A phenylalanine on an exposed strand of HicA, a protein from Desulfovibrionaceae, lies at the centre of this binding site. Basic side chains surround it, and a neighbouring helix offers both charged and nonpolar surface.

Target sequence: MATPDPSLPLQPAVRLNSARLRTWQALFVSPSRSDILWSDVKALIHALGGQEIHHHQKTTGSRVRFLLGGVKGFFHRPHPGTVLHKGCVADVREFLIRAKAAA

Starting minibinder, 83 residues: MYRRYLRMMRYLNRGYFEMQEILRGEEGERILERFERAMDRLTDEVDALSAAGRLTRRVYDRIERRRIRVVRRTLRLLRRAAA

Co-folded model of the target and the binder:
């Protein structure tokens, strides 16, 4: 039998623990979900081998830059709150694909 | 306003991904670094105006247009440097 979740067309390129895999799966659900935590996305990017980068002395602000697989992406952290908006979910999805984090 | 913000973020990221794909050599890296600094400055400006209660729709739209011009100019410079 194939994998137990045929609704997930893209698989991560590296093995993830169950919490990170849940976040990956949530990011690739269509239509984009409105309940994905920013902290979970950050943890996923770290688990994939990525990191948050800072352009200059500022370590806080409304914009976050990530580096993964040699690719940089711009994101705005949620404000107020902790949950990604649906549009930001799509941006994260595209970043993961371009960074070759999907198999 | 929120839908426009999200569309702007997607536009910026698509532009940024293209810049990274086409840049070549040290000149390309310098051009990309300039773009990154310009975007950071514009974001700092938006954050400062918002904190001061002075970020109106008209002001935000003006900054948004500046971001678009910076993206377009950067892509043009990178394409010329790569040619």
């Amino acid at each position: 039998m194939a994998t137990p979740d045929p609704s997930l067309p893209l698989q991560p390129a590296v093995r993830l623990n169950s919490a990170r895999l849940r976040t990956w799966q949530a990011l690739f659900v269509s239509p984009s979900r409105s309940d994905i935590l920013w902290s979970d996305v950050k943890a996923l990017i770290h688990a994939l081998g990525g990191q948050e980068i800072h352009h200059h002395q500022k370590t806080t602000g409304s914009r976050v830059r990530f580096l993964l697989g040699g690719v940089k992406g711009f994101f705005h952290r949620p404000h107020p709150g902790t949950v990604l908006h649906k549009g930001c979910v799509a941006d994260v999805r595209e970043f993961l694909i371009r960074a070759k984090a999907a198999a | 306003m929120y839908r426009r913000y999200l569309r702007m973020m997607r536009y910026l990221n698509r532009g940024y991904f293209e810049m990274q794909e086409i840049l070549r050599g040290e000149e390309g890296e310098r051009i990309l670094e300039r773009f990154e600094r310009a975007m950071d400055r514009l974001t700092d400006e938006v954050d400062a105006l918002s904190a001061a209660g002075r970020l109106t729709r008209r002001v935000y739209d003006r900054i948004e247009r500046r971001r678009i011009r910076v993206v377009r100019r950067t892509l043009r410079l990178l394409r010329r440097a790569a040619a």

Nothing here is measured at the bench, and all structures and effects on binding are computed predictions.

The starting binder covers that phenylalanine, target F74, with N13 and Y16 from helix 1 and M39 from helix 2. Its N13 and Q20 hydrogen-bond to the strand's backbone, while acids on helix 2 pair with target arginines and lysines. Each variant is made from the incumbent, the best design so far.

F to T at position 17, in helix 1, comes out far behind in the prediction. The phenylalanine rests against target V71, E94, F95 and R98, a surface that small, polar threonine probably cannot cover. The variant has no reliable placement on the target.

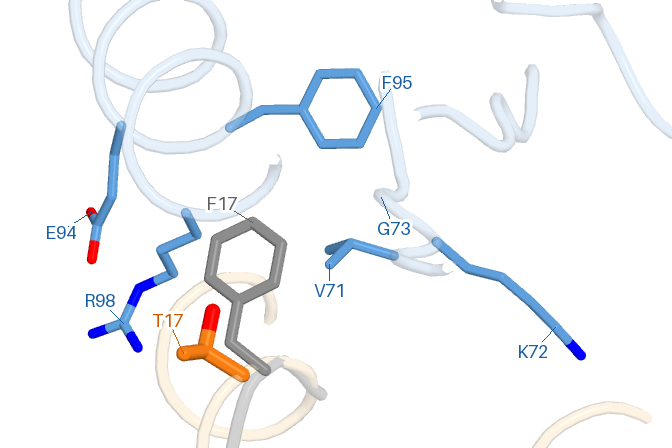
F to T at position 17 on the earlier pose, near target V71, F95 and R98, with the old side chain gray, the new one orange and target residues blue. These views use one predicted model apiece and draw its polar contacts as dashes; the text goes by what most predictions agree on, which may be fewer bonds.

A to Q at position 83, the binder's C-terminus, is predicted to be helpful and gives a new incumbent. Neither residue holds a target contact. Binder L6 now meets target G87 and binder E36 pairs with target R65, but how the terminus would cause this is unclear.

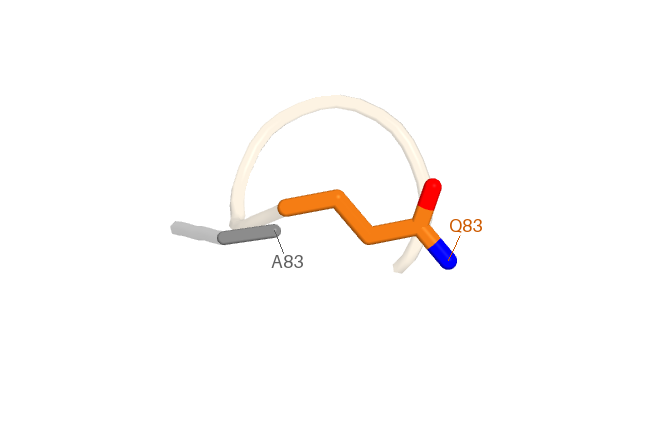
A to Q at position 83, with no target residue close enough to draw.

With F to L at position 17, the modelled interaction gets much weaker. Leucine is hydrophobic, yet no dependable pose emerges, suggesting that the patch around target F95 needs a broad, flat ring. F17 stays.

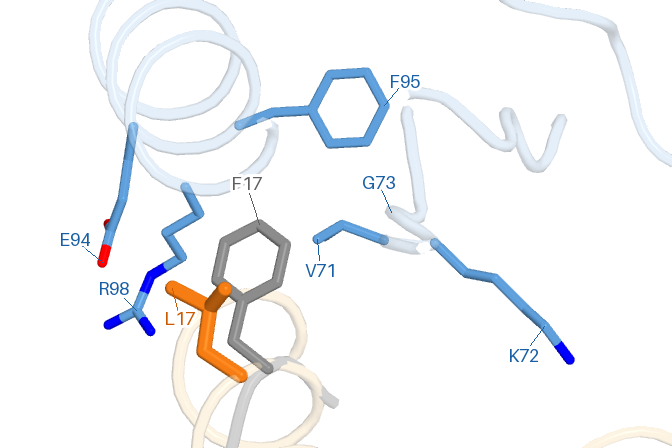
F to L at position 17 on the earlier pose, beside target V71, E94, F95 and R98.

T to N at position 43, in helix 2, is predicted to be very harmful and is dropped. Threonine lies against target R63, whereas asparagine leaves the docking uncertain. The lost methyl group may matter for packing along the arginine.

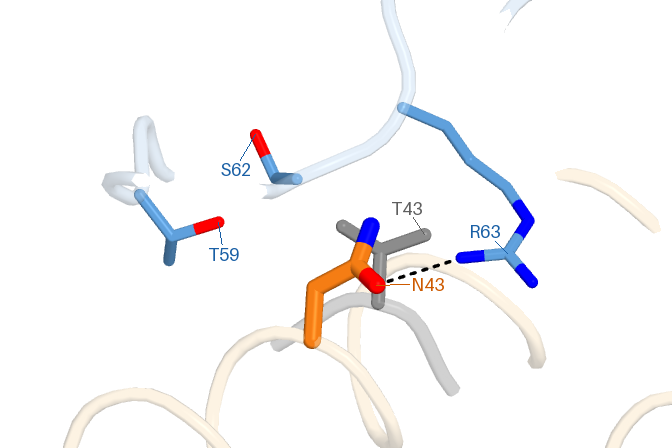
T to N at position 43, near target T59, S62 and R63.

N to S at position 13, F to W at position 17 and V to A at position 70 together come out far behind in the prediction. N13 and F17 engage the target's strand and helix, while V70, in binder helix 3, has no regular target partner. No convincing complex forms, and no single substitution can be blamed.

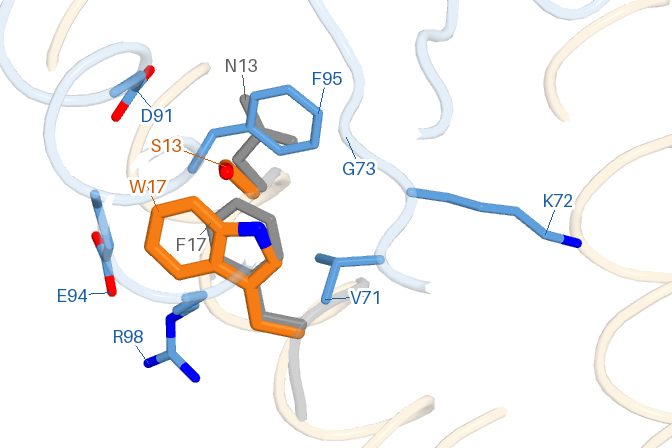
F to W at position 17 and N to S at position 13 on the earlier pose, near target K72, D91 and F95.

Combining F to W at position 17 with R to I at position 67 makes the modelled interaction stronger, and both enter the incumbent. Tryptophan gives up target V71 but still covers E94, F95 and R98, and its ring NH donates a hydrogen bond to the K72 backbone. In helix 3, isoleucine makes no lasting target contact but removes a positive charge from beside target R63. Either change could account for the gain.

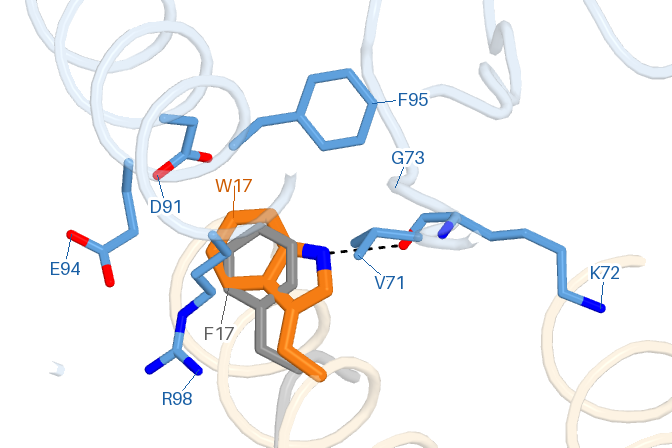
F to W at position 17, among target K72, E94, F95 and R98.

N to S at position 13, alone, is predicted to be harmful, so N13 stays. Serine preserves the hydrogen bond to the target F74 backbone but loses the packing against that residue. New contacts, including binder M9 with target H76, apparently do not compensate here.

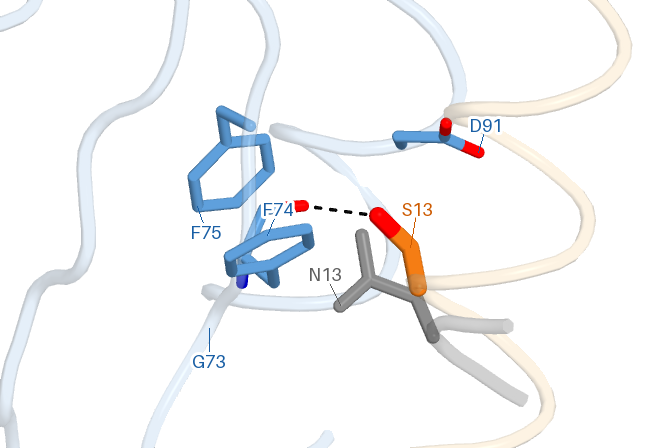
N to S at position 13, beside target G73, F74, F75 and D91.

N to S at position 13 with I to L at position 68 also comes out behind in the prediction. Serine again retains only the backbone bond to target F74. Position 68, in helix 3, has no consistent target contact with either residue, and neither substitution is kept.

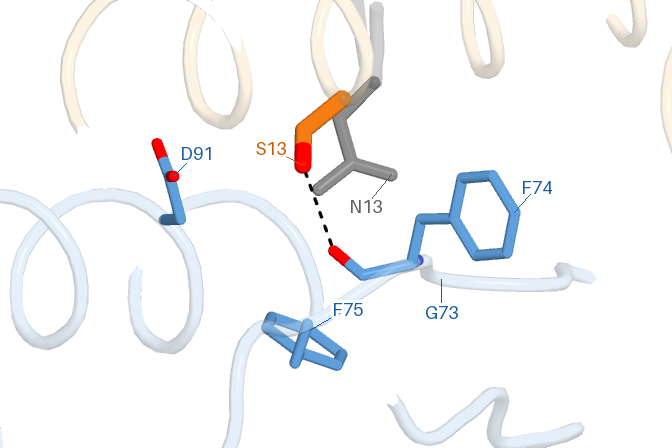
N to S at position 13, with target F74 and D91 nearby.

G to R at position 15 is predicted to be harmless, leaving things about level. Neither residue engages the target from this spot on helix 1, and the incumbent stands.

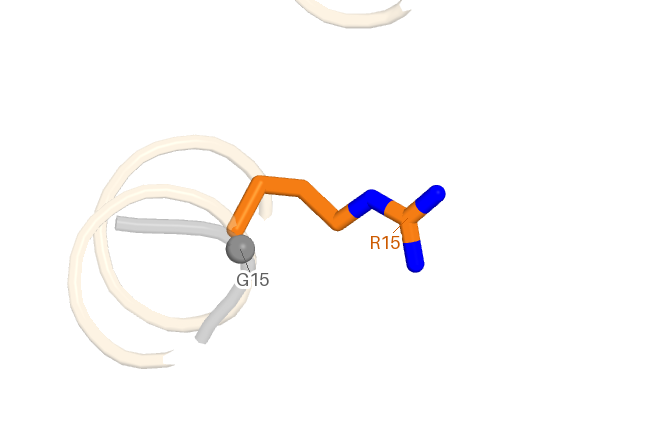
G to R at position 15, with no target residue within drawing range.

Y to R at position 2, G to R at position 15 and L to F at position 42 jointly come out ahead in the prediction, and all are carried forward. Position 2 loses its contact with target H85, and none of the new side chains settles on the target. Elsewhere, binder Y16 and E36 gain hydrogen bonds to target R65, while binder L12 leaves target F74. Helices 1 and 2 may shift, but the contacts single out no cause.

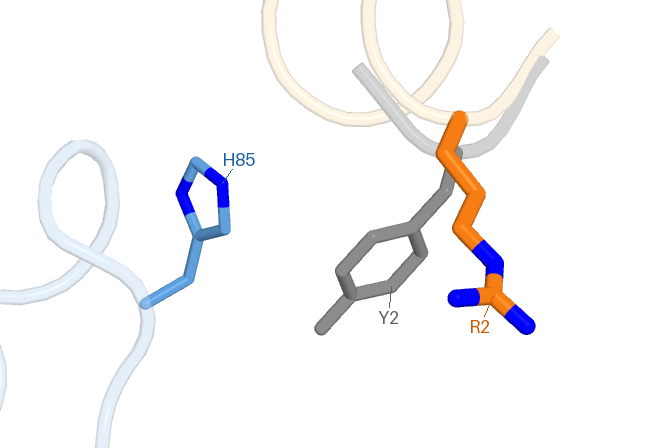
Y to R at position 2, near target H85.

On this background, N to S at position 13 makes the modelled interaction stronger and joins the incumbent. Serine keeps the bond to the target F74 backbone without the packing, just as before. This time binder Y5, L6 and M9 gain contacts with target S62, H76 and R63 respectively, while the recent hydrogen bonds to target R65 disappear. The value of serine seems to depend on how the rest of the binder sits.

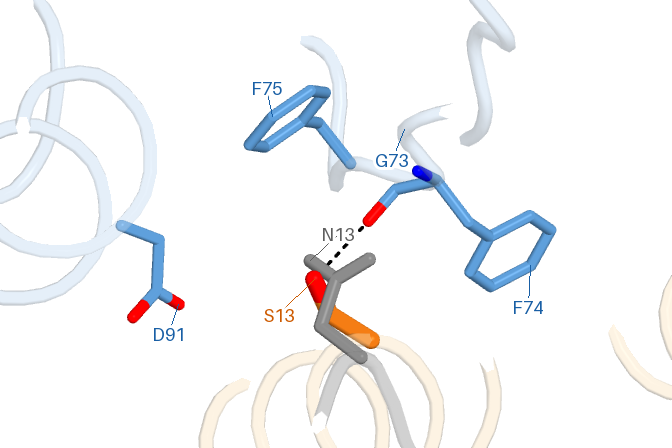
N to S at position 13, alongside target G73, F74 and F75.

R to N at position 10 plus D to E at position 40 is predicted to be harmful. In helix 1, asparagine still touches target G87 but loses arginine's hydrogen bond there and its salt bridge to target D91. In helix 2, the longer glutamate reaches target H55 and keeps the salt bridge to R65, but not the one to R63. Either loss may contribute.

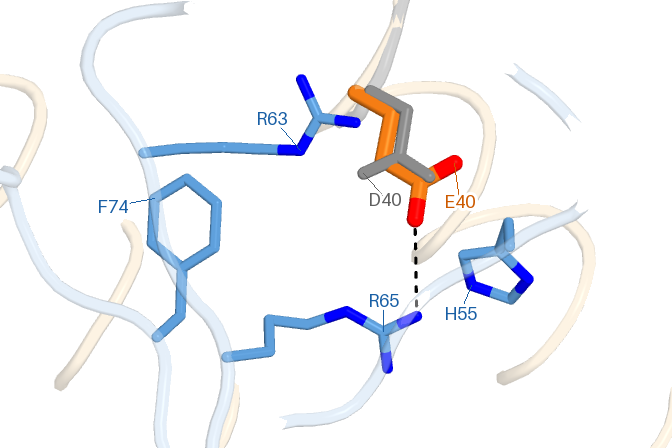
D to E at position 40, among target H55, R63, R65 and F74.

After R to Y at position 10 and D to S at position 47, the modelled interaction gets much weaker. Tyrosine leans on target D91 without a charge to complement it. Serine, in helix 2, only grazes target T60 and S62, where aspartate hydrogen-bonds to both the backbone and side chain of S62. The two effects cannot be separated.

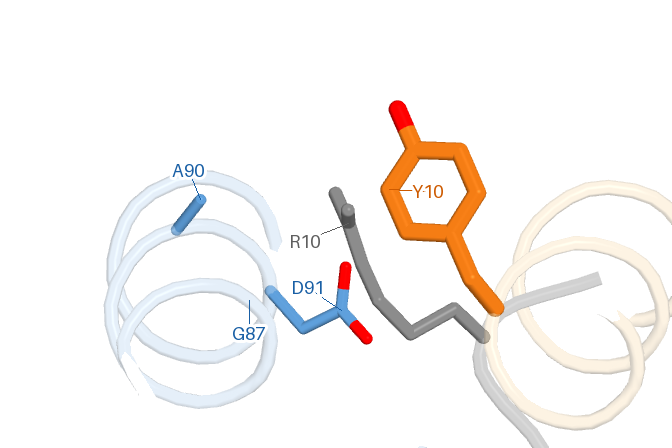
R to Y at position 10, near target G87, A90 and D91.

R to L at position 10 comes out behind in the prediction. Leucine retains packing against target G87 and D91 but forms neither the hydrogen bond nor the salt bridge. This single substitution points to the charged tip of arginine as the useful part, and R10 stays.

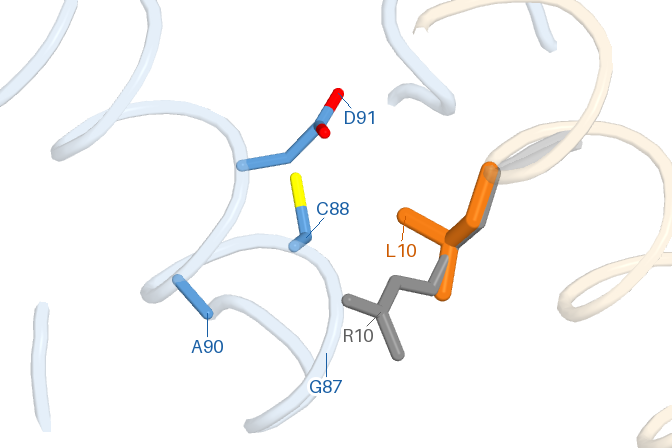
R to L at position 10, beside target G87, C88, A90 and D91.

R to S at position 14 with E to N at position 36 is predicted to be very harmful. In the incumbent, R14 on helix 1 pairs with target D91, and E36 on helix 2 with target K72. With both charges gone the binder finds no trustworthy pose, which suggests that at least one of these pairings matters.

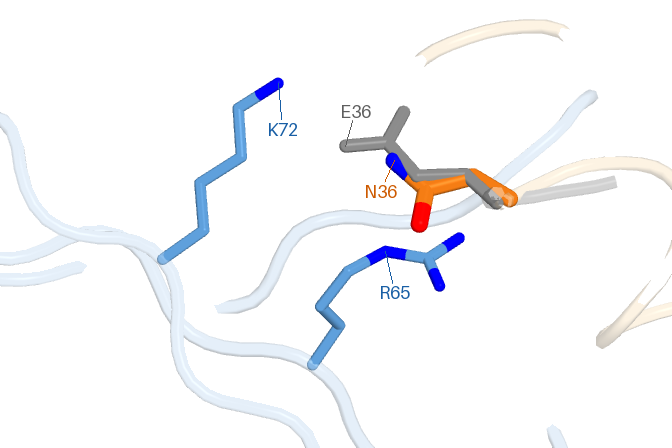
E to N at position 36 on the earlier pose, near target R65 and K72.

S to V at position 13 leaves the modelled interaction far weaker. Valine touches target F74 but has no polar side-chain group to bond with its backbone, and binder Y5, R10 and D40 also lose contacts. Nonpolar packing appears a poor replacement for hydrogen bonding at this strand.

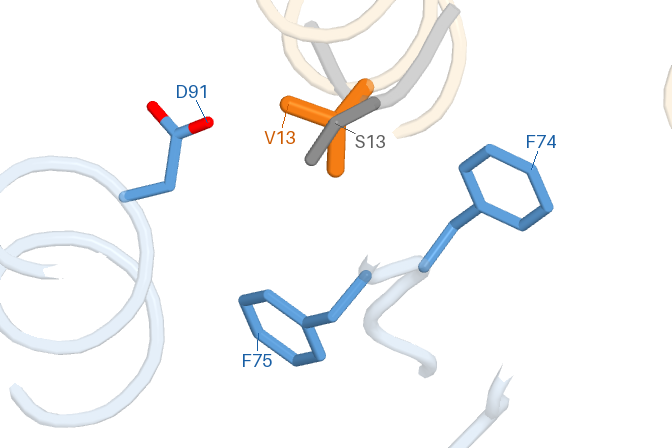
S to V at position 13, next to target F74, F75 and D91.

D to L at position 40 falls far behind in the prediction. Aspartate forms salt bridges with target R63 and R65, whereas leucine merely rests on target H55. The likely cost is taking a negative charge away from these neighbouring arginines.

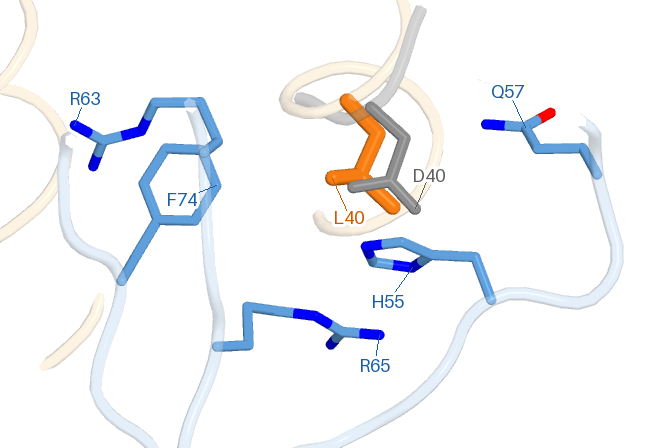
D to L at position 40, near target H55, R63 and R65.

L to K at position 6, L to F at position 12 and S to T at position 13, all in helix 1, are together predicted to be very harmful. Lysine keeps target H85 but loses H76, and phenylalanine lacks leucine's contact with target F74. Threonine still bonds to the F74 backbone, so that bond alone is not enough. Binder D44 and D47 pick up target T60, hinting at a shifted fit whose cause is unresolved.

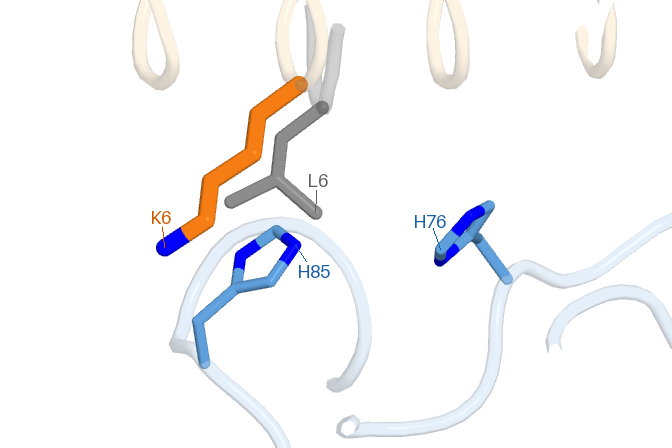
L to K at position 6, beside target H76 and H85.

With Y to P at position 16, Q to Y at position 20 and D to L at position 47, the modelled interaction gets much weaker. No credible pose remains. Proline removes a ring that covers target R65 and K72 through F74, and probably distorts helix 1. Also replaced are the glutamine that bonds to the target K72 backbone and the aspartate that holds target S62, so any of these changes could be responsible.

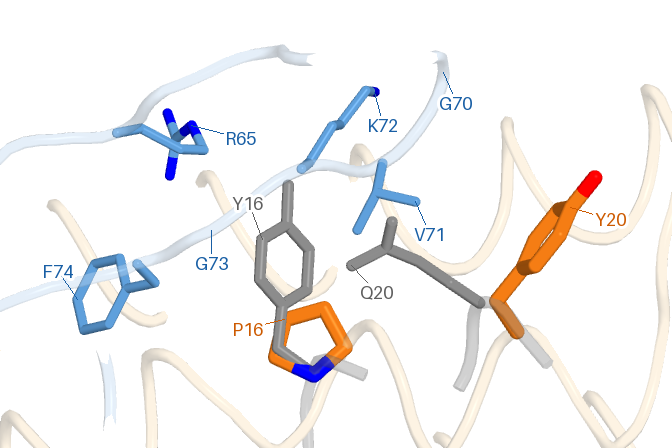
Y to P at position 16 and Q to Y at position 20 on the earlier pose, near target R65, K72 and F74.

The best design overall is the incumbent carrying R2, S13, R15, W17, F42, I67 and Q83. It comes out far ahead of the start in the prediction, with a confidently modelled interface.

Final sequence: MRRRYLRMMRYLSRRYWEMQEILRGEEGERILERFERAMDRFTDEVDALSAAGRLTRRVYDRIERRIIRVVRRTLRLLRRAAQ

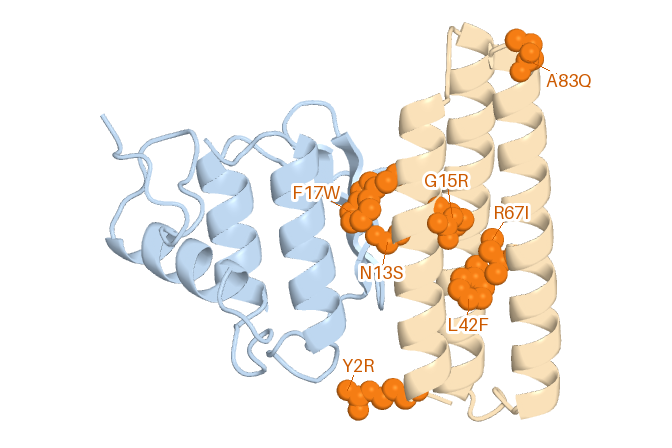
The whole final complex, with the target pale blue, the binder pale orange and side chains that differ from the start as orange spheres.

The predictions favor a binder that lays one helix along the target strand from K72 to F74. That helix wants a large aromatic at position 17, tryptophan in the best design, and arginine at position 10 to engage target G87 and D91. Position 13 suits a compact hydrogen-bonding residue, serine or asparagine depending on the background. On helix 2, the predictions favor aspartate at position 40 for target R63 and R65, with threonine at position 43. Binder R14, Y16, Q20, E36 and D47 supply further salt bridges, packing and hydrogen bonds, although the case for keeping them rests on combined substitutions.

The changes to avoid, by these predictions, are smaller nonaromatic residues at position 17, valine at 13, asparagine at 43, and neutral replacements for the charges that pair with the target. A positive charge facing target R63 and a proline within helix 1 are probably also best left out, though neither is examined alone.